# Shaping a two-helix minibinder against GrpE

A tryptophan sits near the start of a helix in our target, with a loop on one side and a long stretch of largely hydrophobic surface on the other. The target is the protein GrpE from Chloroflexota, and our binder is a pair of helices, 66 residues in all.

The target: MMPRNSEDEYNGEPETEAVEKEGAEVPGPALAGERKKAEEYLASWQRAQADFVNYKRRMEQERLDFNRYANANLILGLLPVLDDLERALEAVPAKYKNHDWVEGVRLVERKFKTSLEGQGVKPIQALGEPFDPNFHEALRQDKGREGIIIEVFQKGYMLNDKLLRPARVVVGNGEGETKEEE

The starting binder: DKEREFAYEIYEIAEEIEERLERQKEKESKGEDPDLEKLARKIKRLAKELREIADEFLEIIEEEEQ

Backbone model:
Amino acid sequence: MMPRNSEDEYNGEPETEAVEKEGAEVPGPALAGERKKAEEYLASWQRAQADFVNYKRRMEQERLDFNRYANANLILGLLPVLDDLERALEAVPAKYKNHDWVEGVRLVERKFKTSLEGQGVKPIQALGEPFDPNFHEALRQDKGREGIIIEVFQKGYMLNDKLLRPARVVVGNGEGETKEEE
Amino acid sequence: DKEREFAYEIYEIAEEIEERLERQKEKESKGEDPDLEKLARKIKRLAKELREIADEFLEIIEEEEQ
């Protein structure tokens, strides 16, 4: 058994340190004073350790937040690809909608959407909803129910609890519609 | 981790698109339909964009791990 400490000993430091305090062997009161100082140093050390742990947690959280931000930018780049894929499939003539190959591409579109959902990407509900500038961007107004989204030009998306891309919409201006009760 | 897995999922989507395009060419051996050909070209471009985005994603992950 041999803790290593013999020469640099510090860790060890054997026996001599207690001598240079204040005066030698002063009874009781001096001992109580040294005990109080030791308790204060321990408390300060504990606070410093807690601060360091909290600092490490904040730094780790900031790193995680940075990763989410980088992912958001890359996911933003994927959304136009999804838009174009959806648009291409919508443009398929009706006579080919059940074509083997076209249906295969639809399955891939669904897989793509599922992968995005797994990352926390969710579409913003827009058509038929009241316009809300926190989630929608109005491109123009046209006849329709006042303040209600009547057309979606580009889907918007949330990433978890944050806006990733607003829905780009057309909002009704109240013209050309008979007011309904309620 | 999750970011790397997501990048691989995007690669898989691009590969699946390319496989379906190749099978379509083999079955329809010649320009059978201009509308389907136009769709195939657009989808092929989208698969390329997916690969490029996935590559960028992996590069960012690798830089952070260093």

Every structure here is a model, and computation alone decides whether a change strengthens, weakens or preserves binding.

The binder's helix 1 runs past target S115, F112 and V108 toward that tryptophan, W101. Helix 2 returns past target A88, V81 and L74. All substitutions are in the binder, and we compare each variant with the current lead, initially the starting sequence.

## 1. I10→L

I10, in helix 1, rests against target L78 and F112. Predicted affinity goes up, and this variant becomes the current lead. Leucine keeps L78 but lets go of F112, and binder E12 and R20 lose polar contacts, so the contacts don't explain the gain. Leucine's greater preference for helices may contribute.

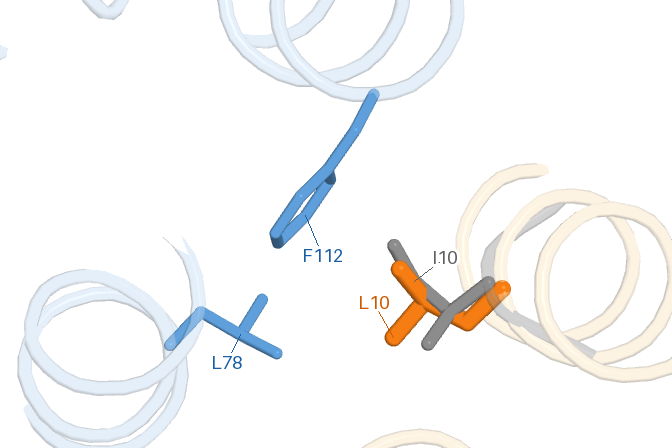
I10→L beside target L78 and F112, with the old side chain gray, the new one orange and target residues blue. These views use one predicted model apiece and draw its polar contacts as dashes; the text counts only contacts that most of the models share.

## 2. K2→R + L39→I + E56→R

Binder K2 grazes target Q119. In helix 2, L39 lies against target A88, V92, W101 and V105, while E56 brushes target L74. Computed against the current lead, the outcome is positive for binding, and we keep all three.

I39 now meets target A88, A91 and V92, and binder A40 and I43 pick up target W101 and L85. Neither arginine makes a firm contact. Repacking is a plausible cause, but no single substitution can claim the credit.

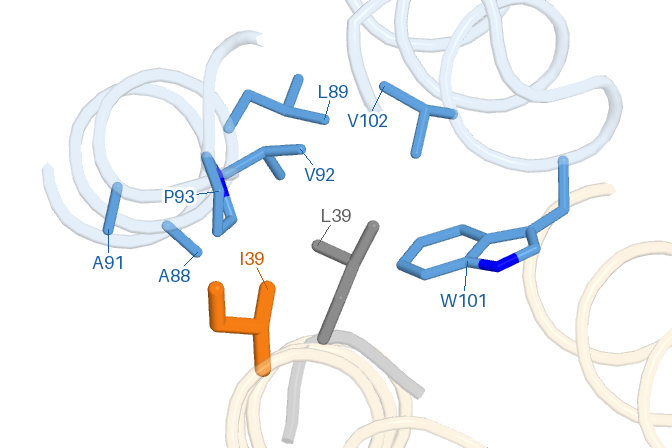
L39→I among target A88, A91, V92 and W101.

## 3. R20→K + I39→L + E49→T

Binder R20 lies over target G104, I39 holds the contacts we just saw, and E49 skims target V81. Predicted binding deteriorates, so the current lead stays. K20 adds target V108, T49 settles on V81, and L39 trades A91 for W101, while binder I43 loses A88. The result fits a preference for isoleucine at 39, without isolating it.

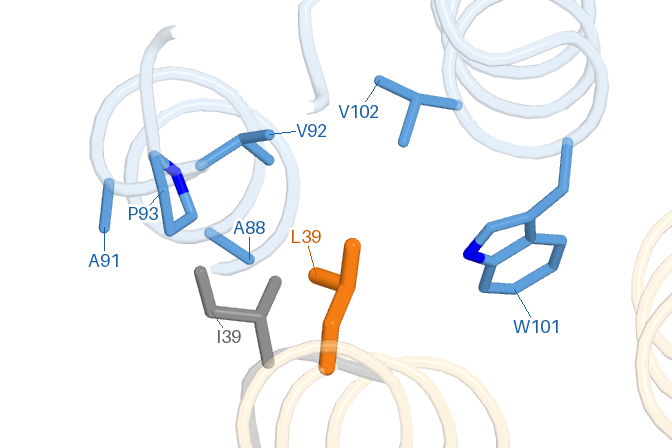
I39→L near target A88, A91, V92 and W101.

## 4. F6→L + L36→W + A40→V

In helix 1, F6 covers target L78, S115 and Q119. Early in helix 2, L36 touches target Y96 and W101, and A40 touches W101. Carrying these substitutions, the binder is expected to attach far less firmly, and we discard them.

L6 retains only Q119, V40 has no stable partner, and binder K27 loses its salt bridge to target D100. W36 still reaches both aromatics. Lost coverage at 6 and crowding near W101 are both possible causes.

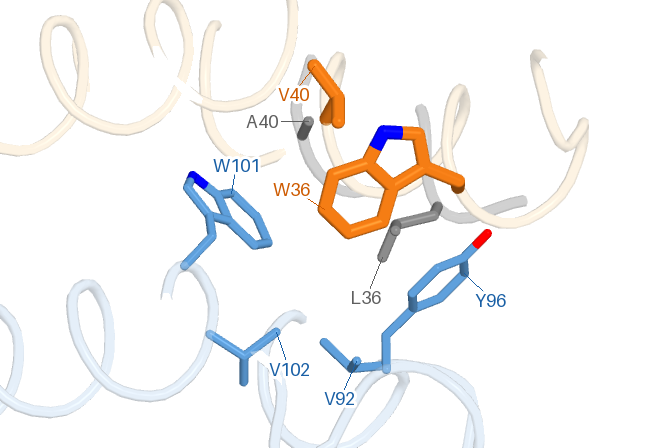
L36→W + A40→V beside target V92, Y96 and W101.

## 5. L36→A

Now only L36 changes, the binder's contact with both target Y96 and W101. Modelled engagement fades sharply, and leucine stays. Alanine keeps Y96 but cannot reach W101, and binder I43 loses W101 too. I infer that this position needs enough hydrophobic length to span both rings, although the tryptophan variant cautions that bulk is no guarantee.

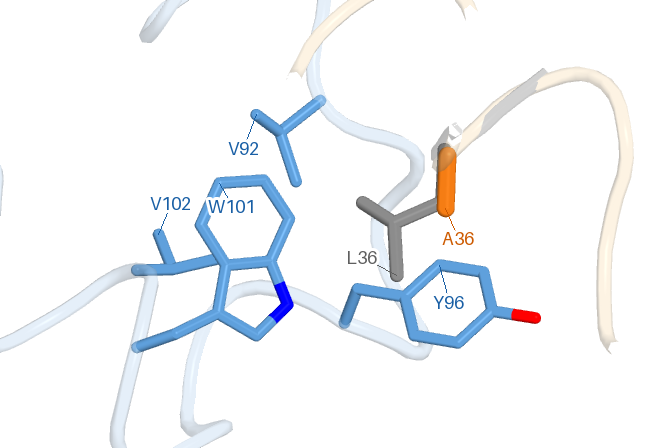
L36→A near target Y96 and W101.

## 6. I13→L + L46→K + L50→Q

Binder I13 contacts target V108, K111 and F112. On helix 2, L46 meets target D84 and L85, and L50 meets F112. Predicted affinity is about flat, so we keep the current lead.

All three replacements retain those partners. K46 adds a salt bridge to target D84, while binder E16 loses one to target K111. Lysine and glutamine have carbon stems that can still pack, which may explain the tolerance, though gains and losses could also cancel.

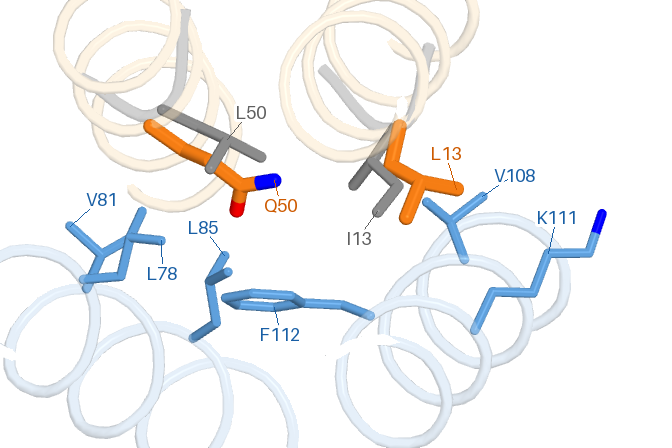
I13→L + L50→Q near target V108, K111 and F112.

## 7. I43→Y

I43, in helix 2, nestles among target L85, A88, W101 and V105. The computed outcome is negative for binding, and isoleucine stays. Tyrosine keeps those partners and adds a hydrogen bond to the backbone of target L89. But binder I39 leaves A88 and A91, and A40 leaves W101. The larger ring probably disturbs its neighbors more than the bond repays.

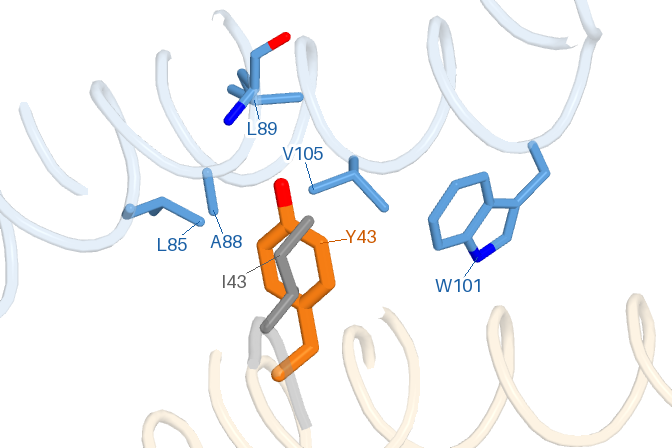
I43→Y among target L85, A88, L89, W101 and V105.

## 8. I13→L

Here I13, against target V108, K111 and F112, changes alone. Predicted binding holds steady, and the current lead is unchanged. Leucine meets the same residues, suggesting that this patch accepts either branching pattern. A distant new hydrogen bond, from binder E64 to target N67, brings no evident benefit.

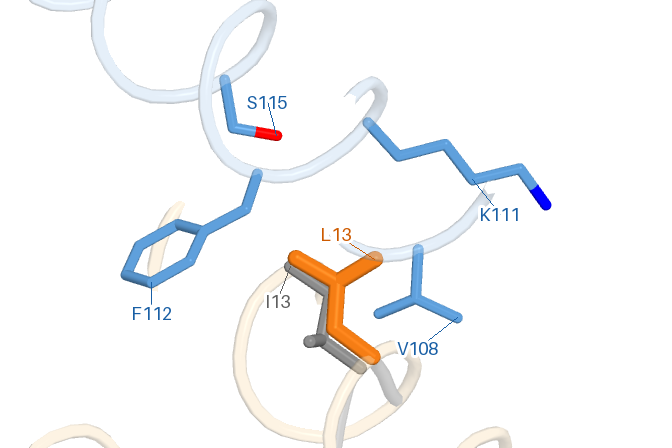
I13→L against target V108, K111 and F112.

## 9. E28→D

E28, late in helix 1, hydrogen-bonds to target H99. With aspartate, the binder is expected to attach about as firmly, and we retain glutamate. The shorter side chain makes no lasting contact. That bond apparently contributes little, as is common where water competes for polar groups.

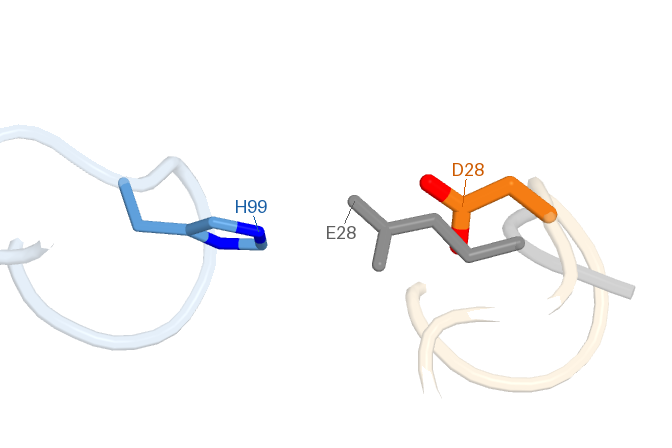
E28→D near target H99.

## 10. E9→M + L21→A + E64→L

In helix 1, E9 hydrogen-bonds to target S115 and L21 leans on target W101. Near the end of helix 2, E64 brushes target F66 and N67. Modelled engagement weakens, and we set the variant aside.

M9 and A21 scarcely reach the old partners, and the bridge from binder K27 to target D100 disappears. L64 does pack against F66, but that apparently cannot offset the losses, whose separate costs are unknown.

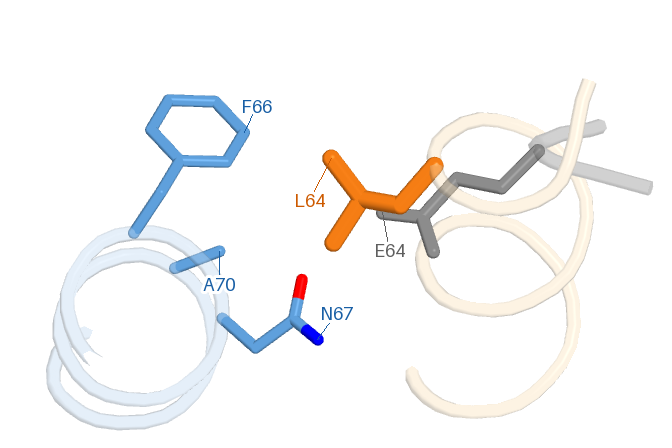
E64→L beside target F66, N67 and A70.

## 11. R20→W

Back in helix 1, R20 lies over target G104. Predicted affinity rises, giving us a new current lead. The tryptophan spreads across target D100, W101 and G104. Glycine has no side chain, so it leaves an open patch on a helix, and a broad, flat ring probably covers that patch better than a flexible arginine.

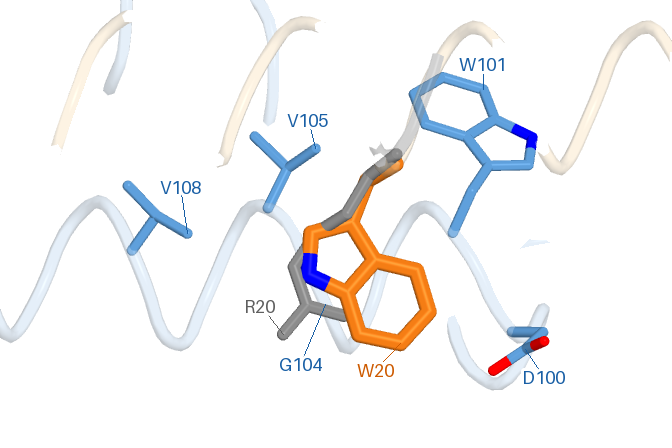
R20→W near target D100, W101, G104 and V105.

## 12. K27→R + D33→W + L46→M

Binder K27 forms a salt bridge with target D100. D33, in the binder's loop, touches and hydrogen-bonds to target Y96, and L46 contacts target V81, D84 and L85. The computed outcome is strongly negative for binding, and we keep none of these.

The model cannot place this variant reliably, so we have no new contacts to interpret. Replacing a small, hydrogen-bonding loop residue with tryptophan is the most drastic change, but blaming it would be a guess.

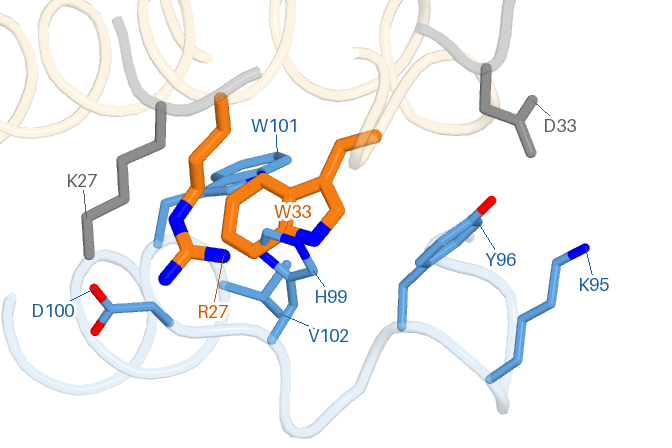
D33→W + K27→R near target Y96, H99 and D100, with the variant laid onto the earlier design's pose.

## 13. E3→Q

E3, at the start of helix 1, hydrogen-bonds to target N71. Predicted binding improves, and glutamine joins the current lead. It rests against N71 without that bond, so the contacts offer no clear explanation. Removing a charge at the interface's edge may help.

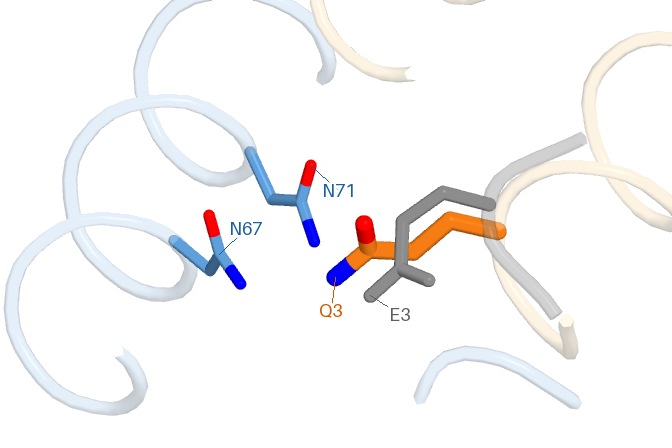
E3→Q beside target N67 and N71.

## 14. I53→L

I53, in helix 2, sits against target L78. Carrying leucine, the binder is expected to attach less firmly, so isoleucine remains. Leucine touches the same residue. Any cost presumably lies in details of shape that the contacts don't reveal.

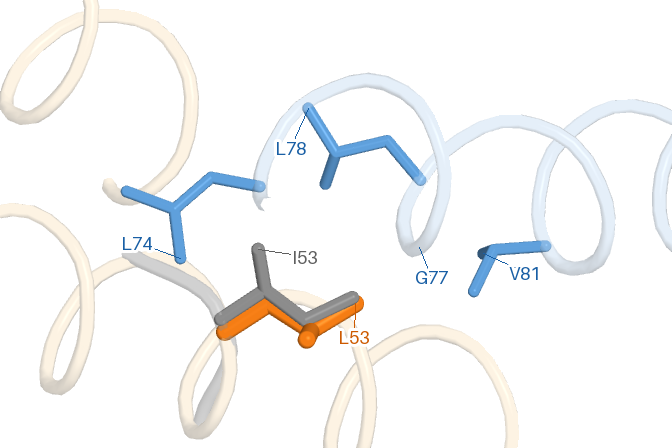
I53→L near target L74, L78 and V81.

## 15. Q24→Y

Q24 lies against target W101, one helical turn beyond binder W20. Modelled engagement strengthens, and this becomes the current lead. Tyrosine keeps the same partner, and far away, binder R56 settles on target L74. An aromatic ring likely offers W101 a broader, less polar surface than an amide does.

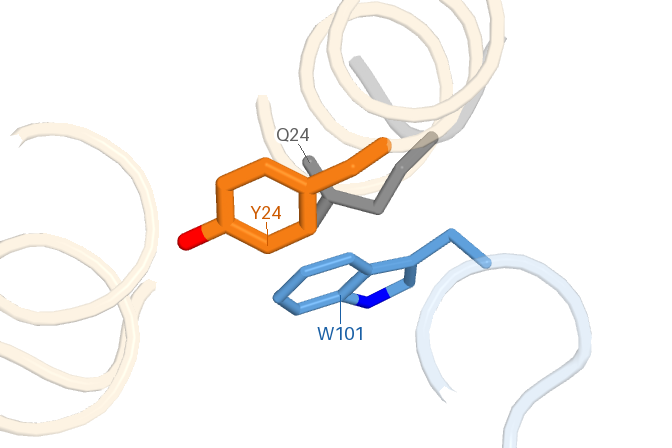
Q24→Y beside target W101.

## 16. I53→L

We revisit I53, still against target L78, now with Y24 present. Predicted affinity is essentially flat, and we keep isoleucine. Leucine again touches L78. Its earlier penalty may depend on the surrounding sequence or reflect variation in the calculation; in neither setting does it help.

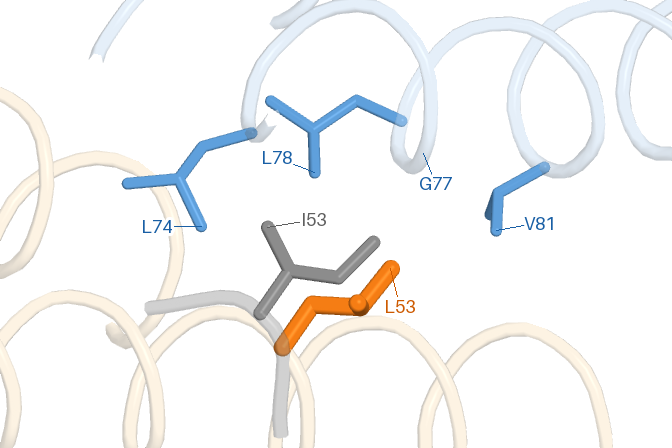
I53→L with target L74, G77, L78 and V81.

## 17. Q3→N + I13→Y + E64→H

Binder Q3 now only grazes target N71. I13 contacts target V108, K111 and F112, and E64 touches and hydrogen-bonds to target N67. Computed against the current lead, binding is about level, and we adopt nothing.

N3 hydrogen-bonds to N71, and Y13 to target S115 and the backbone of K111. H64 shifts to target R63 and F66, while binder E12 loses its bridge to K111. The new bonds may simply balance those lost.

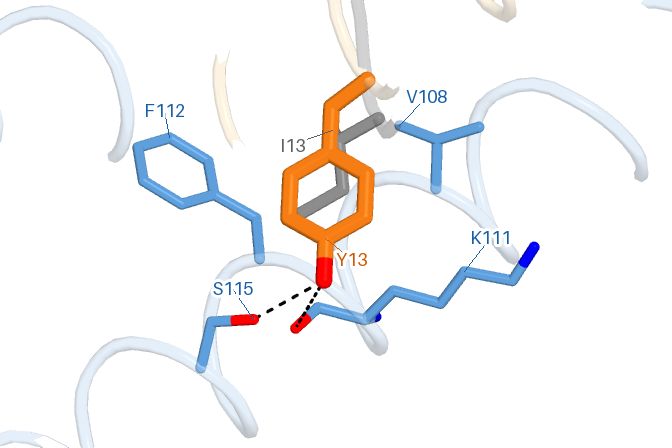
I13→Y among target V108, K111, F112 and S115.

## 18. I13→L

I13 still faces target V108, K111 and F112, and we try leucine in this newer background. Predicted binding stays about the same, so isoleucine remains. Leucine preserves those contacts. Binder R23 gains a bridge to target D100, while E12 loses K111 and L10 loses F112. Again, position 13 seems accommodating.

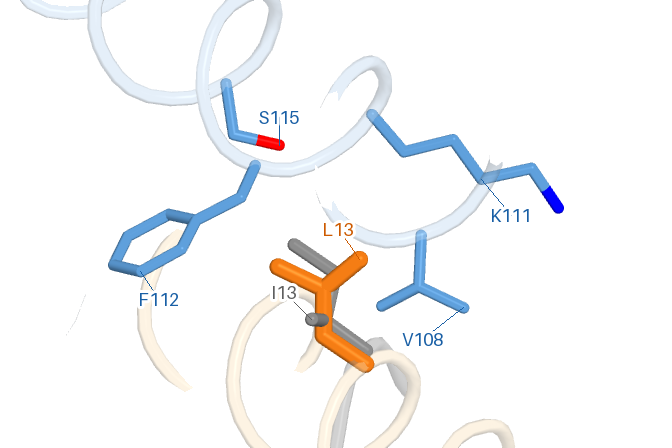
I13→L beside target V108, K111, F112 and S115.

## What this target wants

The best design overall is variant 15, carrying K2→R + E3→Q + I10→L + R20→W + Q24→Y + L39→I + E56→R. It is predicted to bind far better than the starting design, with a confidently modelled interface.

Its sequence: DRQREFAYELYEIAEEIEEWLERYKEKESKGEDPDLEKIARKIKRLAKELREIADRFLEIIEEEEQ

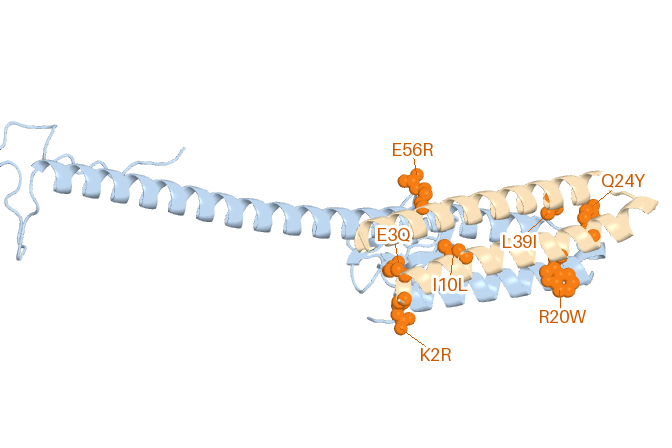
The whole final complex, with the target pale blue, the binder pale orange and side chains that differ from the start as orange spheres.

Above all, the predictions favor enclosing target W101. The binder does this with aromatics at 20 and 24, the first also covering target G104, and leucines at 21 and 36. Nearby, the models favor compact, branched side chains, with I39 and I43 against target A88 and its neighbors.

Along the rest of the site, the favored design lays F6, L10, I13, I17, L46, L50 and I53 over target L78, V81, L85, V108 and F112, with F57 and I60 on target L74. Position 13 accepts leucine, and 46 and 50 tolerate long polar residues in the combination tried.

At the rim, the predictions prefer neutral glutamine to glutamate at 3. The design also retains polar links from binder E9 to target S115, E12 and E16 to target K111, K27 to target D100, and D33 to target Y96, though none was tested alone.

The predictions argue against shrinking L36 or putting tyrosine at 43 and, less certainly, against trimming F6 or L21 or adding bulk at 33, 36 and 40. They favor close hydrophobic fit, and give little reason to add a hydrogen bond or salt bridge at its expense.